The target is a putative NUDIX family hydrolase from Rhodospirillales.

Target sequence: MTAPTLTLPVHAFPDQPRVGVGCIVWKGDRILLVRRGKPPGEGEWSLPGGSQELGETLADTAAREVLEETGIVARPTGVLTAVDSILRDPDGRIRFHFTIVNVEADWLSGEPVPGDDALEACWATAEEWRSLVAWPALLEVLDLARMRRTQV

Starting minibinder sequence: SEELEEAWEELLDFEEGFIMFFQIDLQPKYQKFMEEFVPLASSDSPEDQQEAIEAIEEHKEEIEELMEEYREANQ

Here is the predicted structure of the unmutated complex.
């Protein structure tokens, strides 16, 4: 006899890691930001992004999410950084396990038009993104991206 | 129930957005939430399943509150 099984849907406790992609799209010295239209952090500025789907490369995910959220066509250029995000329940079982990959890209065409889930989308210079973005983890990623771009 | 499954999937999407961009330590809030949620969600009682849905919504609100606290601490 085993303990009663939780009747929740498939995602109650994952059995594998998942991949999330944050997208850093450059147009000149500006990057693309979106203002979130849904929780968490509704009204906050962040990168476009989302979960990698089965069969996608990281570049595929980045391009798809940017287009869906902003109407921008972008060409992915490479990985900037990756981090682990892991959440455990009280008995040590894994609730979430994401590898989050920040992918850089170059603007090809389009003007930012917020998708259904975004309130705004815009190009921001470094001075502007420091004013718009409140989150230390995102600011660190943006600082890293800027530093690497100026070293080339 | 379909309602509980839908609320759970919405919570997963919520937490994914949070995890991707904010990297705030959720462990203390999550631990309290799961201790309440799992028994309710595992029950066949419609009342317990409705309470499980309500626990999800309260958890989302607590995460948003934590975000505000985190933002204020970094000003």
């Amino acid at each position: 006899m085993t303990a009663p099984t939780l009747t929740l849907p498939v995602h109650a406790f994952p059995d594998q890691p998942r991949v999330g992609v944050g997208c850093i799209v450059w147009k000149g010295d500006r990057i693309l930001l979106v203002r979130r239209g849904k929780p968490p952090g509704e009204g906050e500025w962040s990168l476009p992004g989302g979960s990698q789907e089965l069969g996608e490369t990281l570049a595929d995910t980045a391009a798809r999410e940017v287009l869906e959220e902003t109407g921008i066509v972008a060409r992915p250029t490479g990985v900037l950084t990756a981090v682990d995000s892991i959440l455990r329940d009280p008995d040590g079982r894994i609730r979430f396990h994401f590898t989050i990959v920040n992918v850089e890209a170059d603007w090809l065409s389009g003007e930012p038009v917020p998708g259904d889930d975004a309130l705004e989308a815009c190009w921001a210079t470094a001075e502007e993104w420091r004013s718009l973005v409140a989150w230390p983890a995102l600011l660190e990623v943006l600082d890293l991206a800027r530093m690497r771009r100026t070293q080339v | 129930s379909e309602e509980l499954e839908e609320a759970w999937e919405e919570l997963l999407d919520f937490e994914e957005g949070f995890i991707m961009f904010f990297q705030i330590d959720l462990q203390p809030k999550y631990q309290k939430f799961m201790e309440e949620f799992v028994p309710l969600a595992s029950s066949d009682s419609p009342e317990d399943q409705q309470e499980a849905i309500e626990a999800i919504e309260e958890h989302k609100e607590e995460i948003e509150e934590l975000m505000e606290e985190y933002r204020e601490a970094n000003q």

All structures and outcomes here are computed predictions, and none has been tested by experiment.

## Variant 1: Met34Tyr

Met34, in the binder's second helix, rests against target Pro90. If Met34Tyr is introduced, predicted binding stays about the same. The tyrosine keeps that contact, reaches target Asp89 and hydrogen-bonds to target Arg93, but these additions along the loop seem to count for little. The starting design remains the parent sequence.

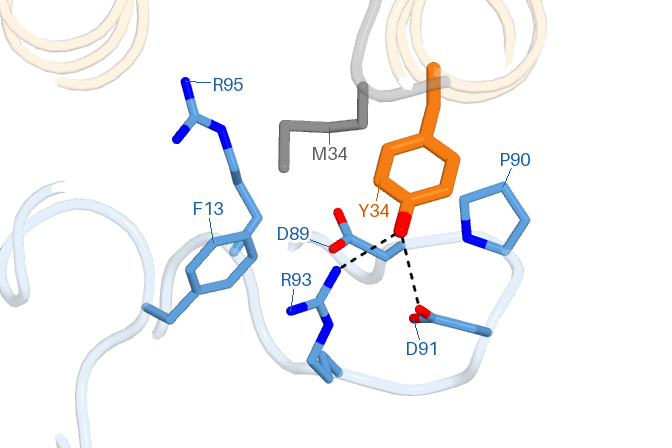
Met34Tyr beside target Asp89, Pro90 and Arg93, with the old side chain in gray, the new one in orange and target residues in blue. The close-ups each come from a single predicted structure, whose polar contacts are dashed; the text counts only contacts that most of the models share.

## Variant 2: Ile19Leu

Ile19, in the binder's first helix, contacts Phe96 on a target strand. Ile19Leu is worth a look, because it improves predicted binding. Leucine touches target Leu87 as well as Phe96. Removing isoleucine's branch next to the backbone may let the helix sit more comfortably against the sheet. The change enters the parent sequence.

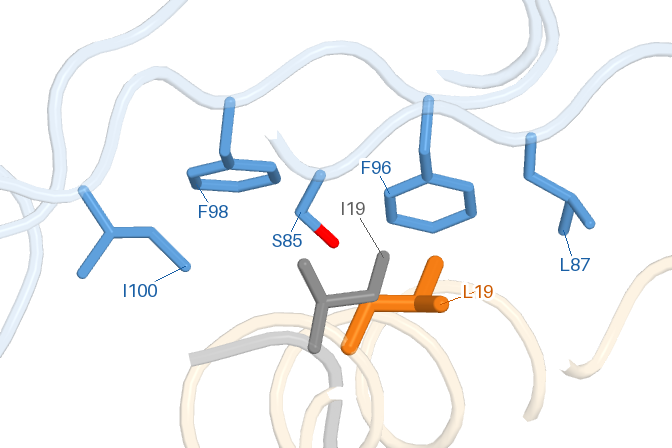
Ile19Leu with target Ser85, Leu87, Phe96 and Phe98.

## Variant 3: Leu19Ser

The binder's new Leu19 lies against target Leu87 and Phe96. The variant bearing Leu19Ser performs like the parent sequence in the model. Serine keeps Phe96 and trades Leu87 for a hydrogen bond to target Ser85, suggesting that a large hydrophobic side chain is optional here. Leu19 stays.

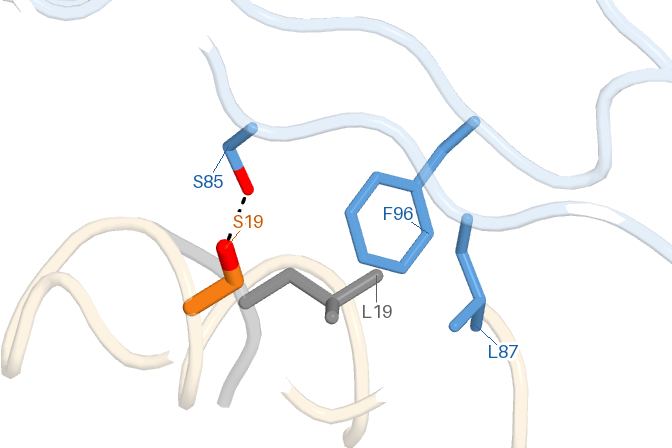
Leu19Ser with target Ser85, Leu87 and Phe96.

## Variant 4: Tyr30Ala

Tyr30, in the binder's second helix, touches target Leu87, Arg88, Asp89 and Arg95, hydrogen-bonding to the last two. If Tyr30Ala is introduced, binding is expected to hold roughly steady. Alanine retains only Leu87, while binder Met34 picks up Arg95, perhaps offsetting part of the loss. The parent sequence keeps Tyr30.

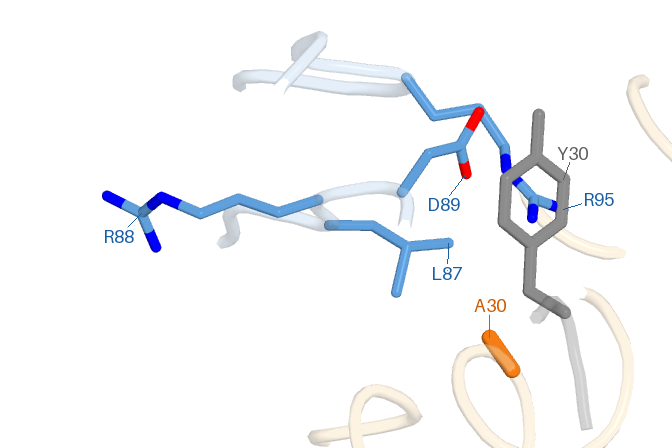
Tyr30Ala with target Leu87, Arg88, Asp89 and Arg95.

## Variant 5: Gln27Trp

Gln27, in the binder's second helix, meets target Leu87 and Arg88 and hydrogen-bonds to the Arg88 backbone. Gln27Trp deserves attention, because it greatly impairs predicted binding. Tryptophan only grazes Leu87, and the hydrogen bond is gone. The bulky ring probably cannot approach the strand as the slim amide does. Gln27 stays.

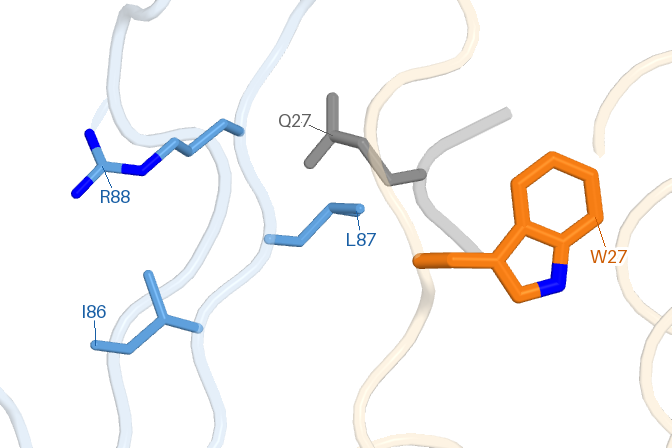
Gln27Trp with target Ile86, Leu87 and Arg88.

## Variant 6: Met20Leu

Met20, in the binder's first helix, reaches target Gly20 and Gly50. The binder bearing Met20Leu is predicted to underperform the parent sequence. Leucine settles on target Phe98 and Ile100 instead, and binder Phe21 gains contact with target Arg36. Leucine's forked end may fit this space less well than flexible methionine. The change is dropped.

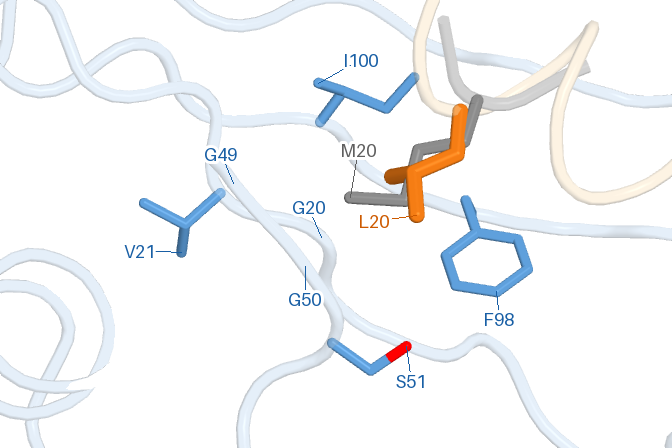
Met20Leu with target Gly20, Gly50, Phe98 and Ile100.

## Variant 7: Phe21Leu

Phe21, in the binder's first helix, lies over target Gly49. If Phe21Leu is introduced, modelled binding weakens. Leucine contacts target Arg36 in place of Gly49. That shift does not clearly explain the result, since Leu19Ser produces the same exchange without penalty. Phe21 is retained.

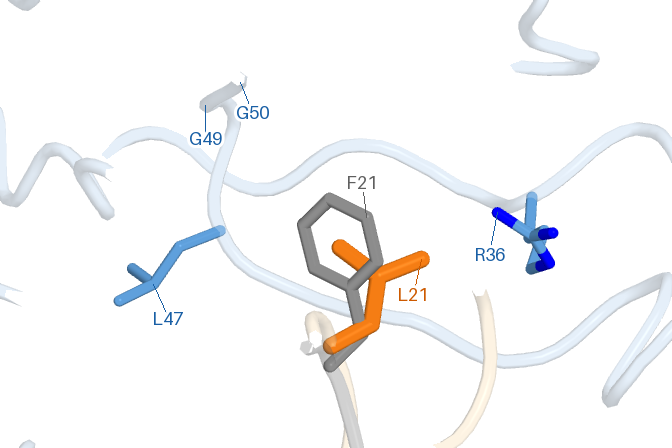
Phe21Leu with target Arg36, Gly49 and Gly50.

## Variant 8: Ala41Ile

Ala41, in the binder's second helix, just brushes target Leu6. Ala41Ile is of interest because the added bulk doesn't move predicted binding. Isoleucine makes fuller contact with Leu6, but this spot near the target's N-terminus may be too peripheral to matter. The parent sequence is unchanged.

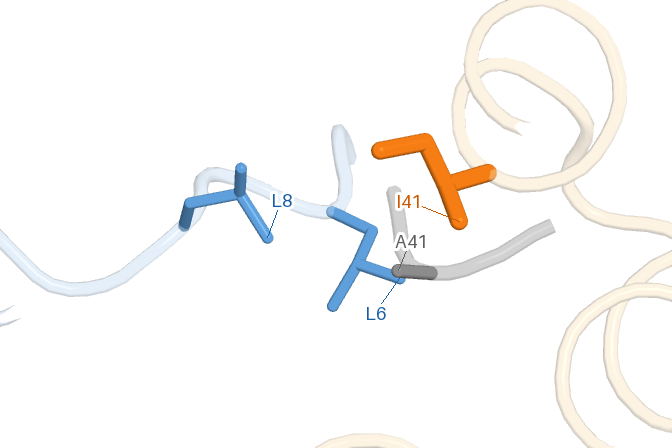
Ala41Ile with target Leu6 and Leu8.

## Variant 9: Gln31Trp

Gln31, in the binder's second helix, leans on target Pro90. The binder bearing Gln31Trp underperforms the parent sequence in the prediction. Tryptophan contacts target Asp89 and Pro90 and hydrogen-bonds to the backbone of Arg88 and Asp89. These richer contacts do not account for the decline, though accommodating the ring may carry a cost. Gln31 stays.

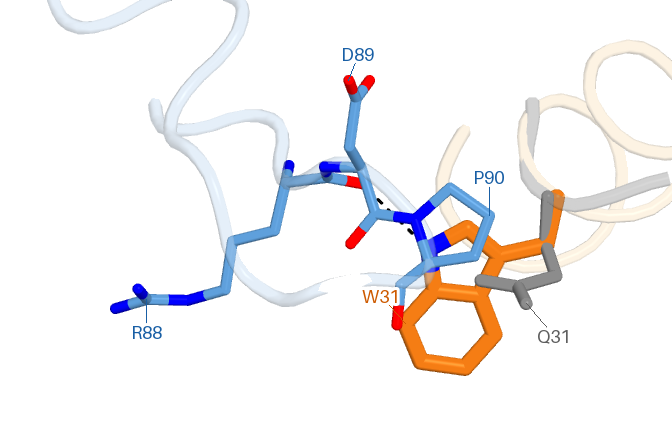
Gln31Trp with target Arg88, Asp89 and Pro90.

## Variant 10: Gln27Arg

Binder Gln27 again starts against target Leu87 and Arg88, bonded to the Arg88 backbone. If Gln27Arg is introduced, predicted binding weakens sharply. The model cannot place this variant reliably, so no new contacts can be read. Together with the tryptophan result, this suggests that glutamine's size and hydrogen-bond geometry both matter. The change is discarded.

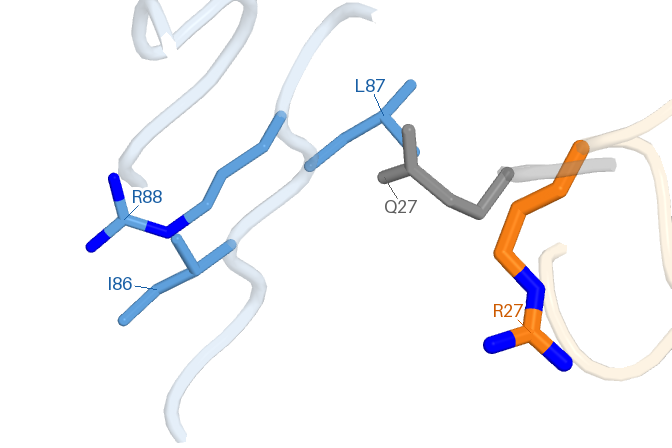
Gln27Arg with target Ile86, Leu87 and Arg88.

## Variant 11: Met20Val

Binder Met20 still touches target Gly20 and Gly50. Met20Val is worth noting, because it leaves computed binding about level. Valine contacts target Phe98, and other contacts shift: binder Glu5 and Asn74 reach target Pro9 and Ala134, respectively, while binder Glu15 loses its salt bridge to target Arg95. Valine also gives up both glycines, so their loss alone is unlikely to explain leucine's penalty. Met20 stays.

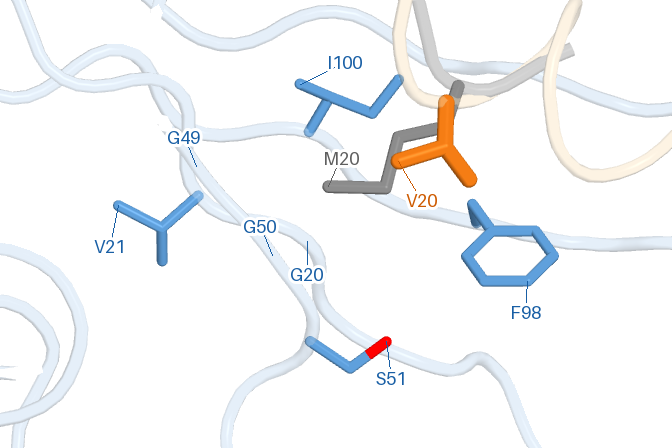
Met20Val with target Gly20, Gly50 and Phe98.

## Variant 12: Gly17Asp

Gly17, in the binder's first helix, makes only glancing contact with target Pro40. The binder bearing Gly17Asp is predicted to outperform the parent sequence. Aspartate sits against target Arg36 and Pro40 and forms salt bridges with target Arg36 and Lys38. Pairing an acid with this basic patch probably helps, and replacing glycine may also steady the helix. Asp17 joins Leu19 in the parent sequence.

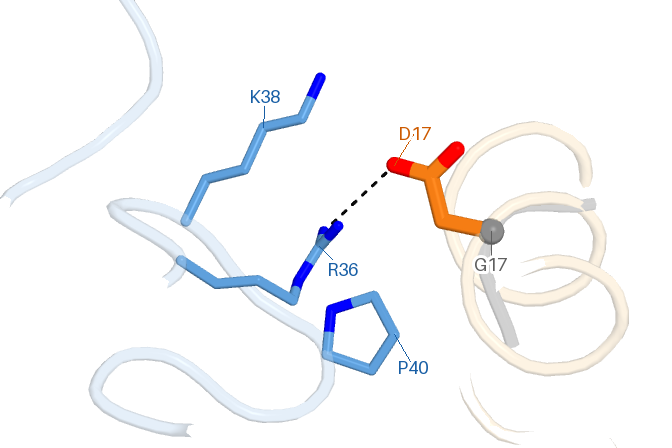
Gly17Asp with target Arg36, Lys38 and Pro40.

## Variant 13: Gln31Asp

Binder Gln31 rests on target Pro90 in the updated parent sequence. If Gln31Asp is introduced, expected binding stays much the same. The shorter aspartate only skims target Arg88, and binder Glu35 also loses Pro90. These proline contacts therefore appear dispensable. The change is not carried forward.

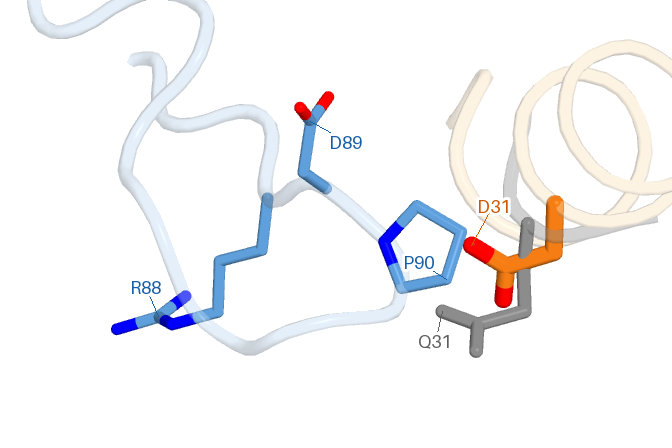
Gln31Asp with target Arg88, Asp89 and Pro90.

## Variant 14: Phe21Asn

Binder Phe21 still covers target Gly49. Phe21Asn merits a look, because it hardly moves predicted binding. Asparagine lightly touches target Arg36 and Ser46, and the backbone of binder Leu19 gains a hydrogen bond to target Ser85. Such adjustments may compensate for the ring. With asparagine tolerated and leucine disfavored, hydrophobicity alone seems a poor guide here. Phe21 stays.

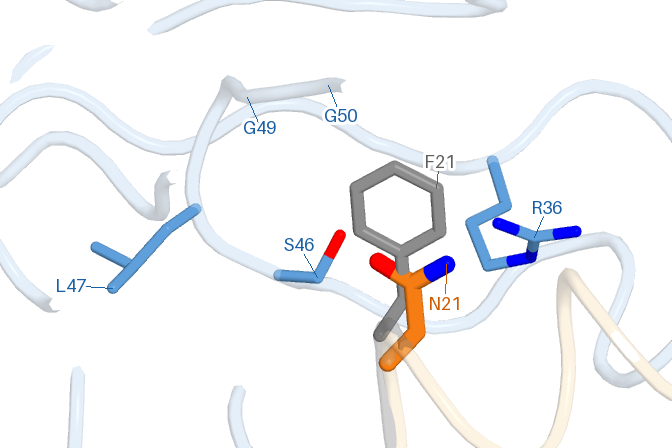
Phe21Asn with target Arg36, Ser46 and Gly49.

## Variant 15: Glu16Val

Glu16, in the binder's first helix, forms a salt bridge with target Arg18 and lies along target Phe96 and Phe98. The binder bearing Glu16Val falls behind the parent sequence in the model. Valine keeps both aromatic contacts but cannot pair with Arg18. The lost charge pair is the likely cause, perhaps compounded by valine's poorer fit to a helix. Glu16 is retained.

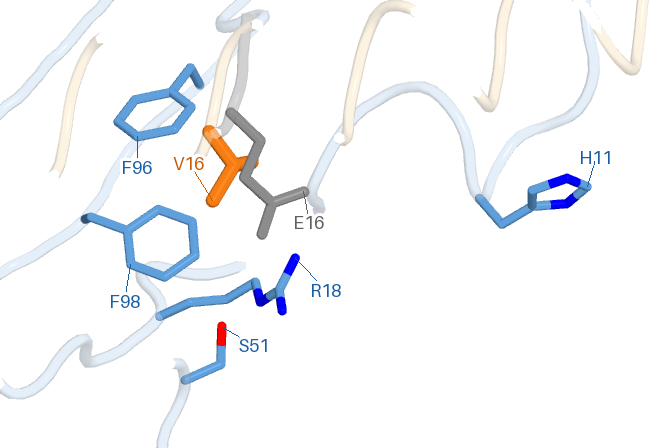
Glu16Val with target Arg18, Phe96 and Phe98.

## Variant 16: Arg71Lys

Arg71, in the binder's third helix, forms a salt bridge with target Glu44 and touches target Ala134. If Arg71Lys is introduced, modelled binding is about unchanged. Lysine preserves both interactions and reaches target Trp135, which binder Tyr70 releases. Either positive side chain appears to serve. The parent sequence keeps Arg71.

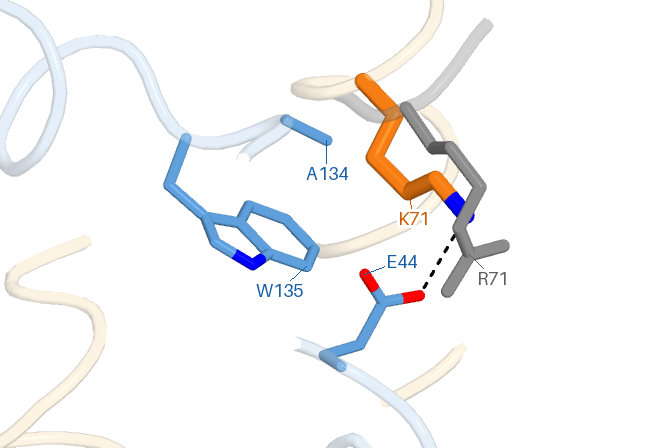
Arg71Lys with target Glu44, Ala134 and Trp135.

## Variant 17: Glu15Leu

Glu15, in the binder's first helix, makes a salt bridge with target Arg95. Glu15Leu is worth a look, because it strengthens predicted binding. Leucine gives up the charge pair and settles against target Phe96. Binder Leu12 also gains Phe96, binder Trp8 meets Arg95, and the binder's Leu19 backbone hydrogen-bonds to target Ser85, although some contacts elsewhere lapse. Nonpolar cover over Phe96 plausibly outweighs the salt bridge. The change is kept.

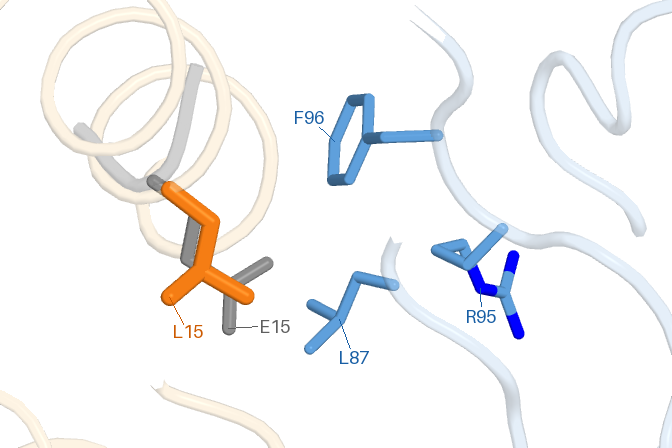
Glu15Leu with target Leu87, Arg95 and Phe96.

## The resulting design

The best design overall carries Glu15Leu + Gly17Asp + Ile19Leu, all in the first helix. It is predicted to bind far better than the starting design, and its interface is modelled with confidence.

Final sequence: SEELEEAWEELLDFLEDFLMFFQIDLQPKYQKFMEEFVPLASSDSPEDQQEAIEAIEEHKEEIEELMEEYREANQ

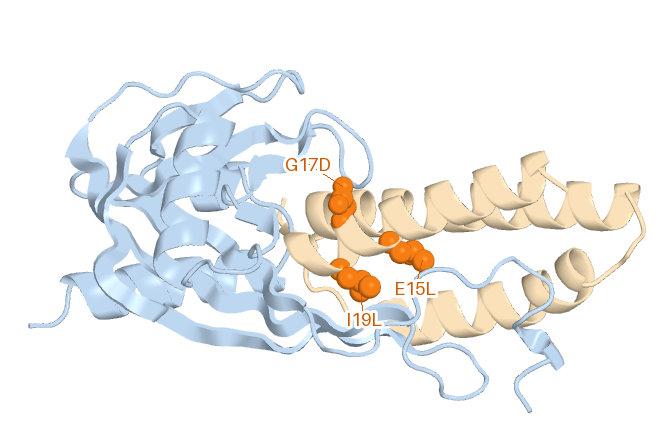
The whole final complex, with the target in pale blue, the binder in pale orange and the side chains of binder Leu15, Asp17 and Leu19 as orange spheres.

## What the predictions favor

The predictions favor a first helix that combines nonpolar packing with well-placed acids. Leucine suits binder positions 15 and 19, against target Phe96, although serine does about as well at 19. Binder Glu16 and Asp17 pair with target Arg18 and Arg36, respectively. In the second helix, binder Gln27 is the most sensitive position tested, probably because its amide fits against the backbone of target Arg88.

In the third helix, arginine or lysine at binder position 71 can meet target Glu44. Binder Phe14, Phe18 and Phe22 surround target Pro40, and binder Phe22, Ile24, Met67 and Tyr70 contact target Trp135, but no variant tests these side chains. The changes tried at binder positions 30, 34 and 41 make little predicted difference, whether they add contacts or remove them.

The binder residues that the predictions disfavor most are tryptophan and arginine at 27, followed by valine at 16, tryptophan at 31 and leucine at 20 or 21. Methionine or valine is the better choice at 20, phenylalanine or asparagine at 21, and glutamine or aspartate at 31.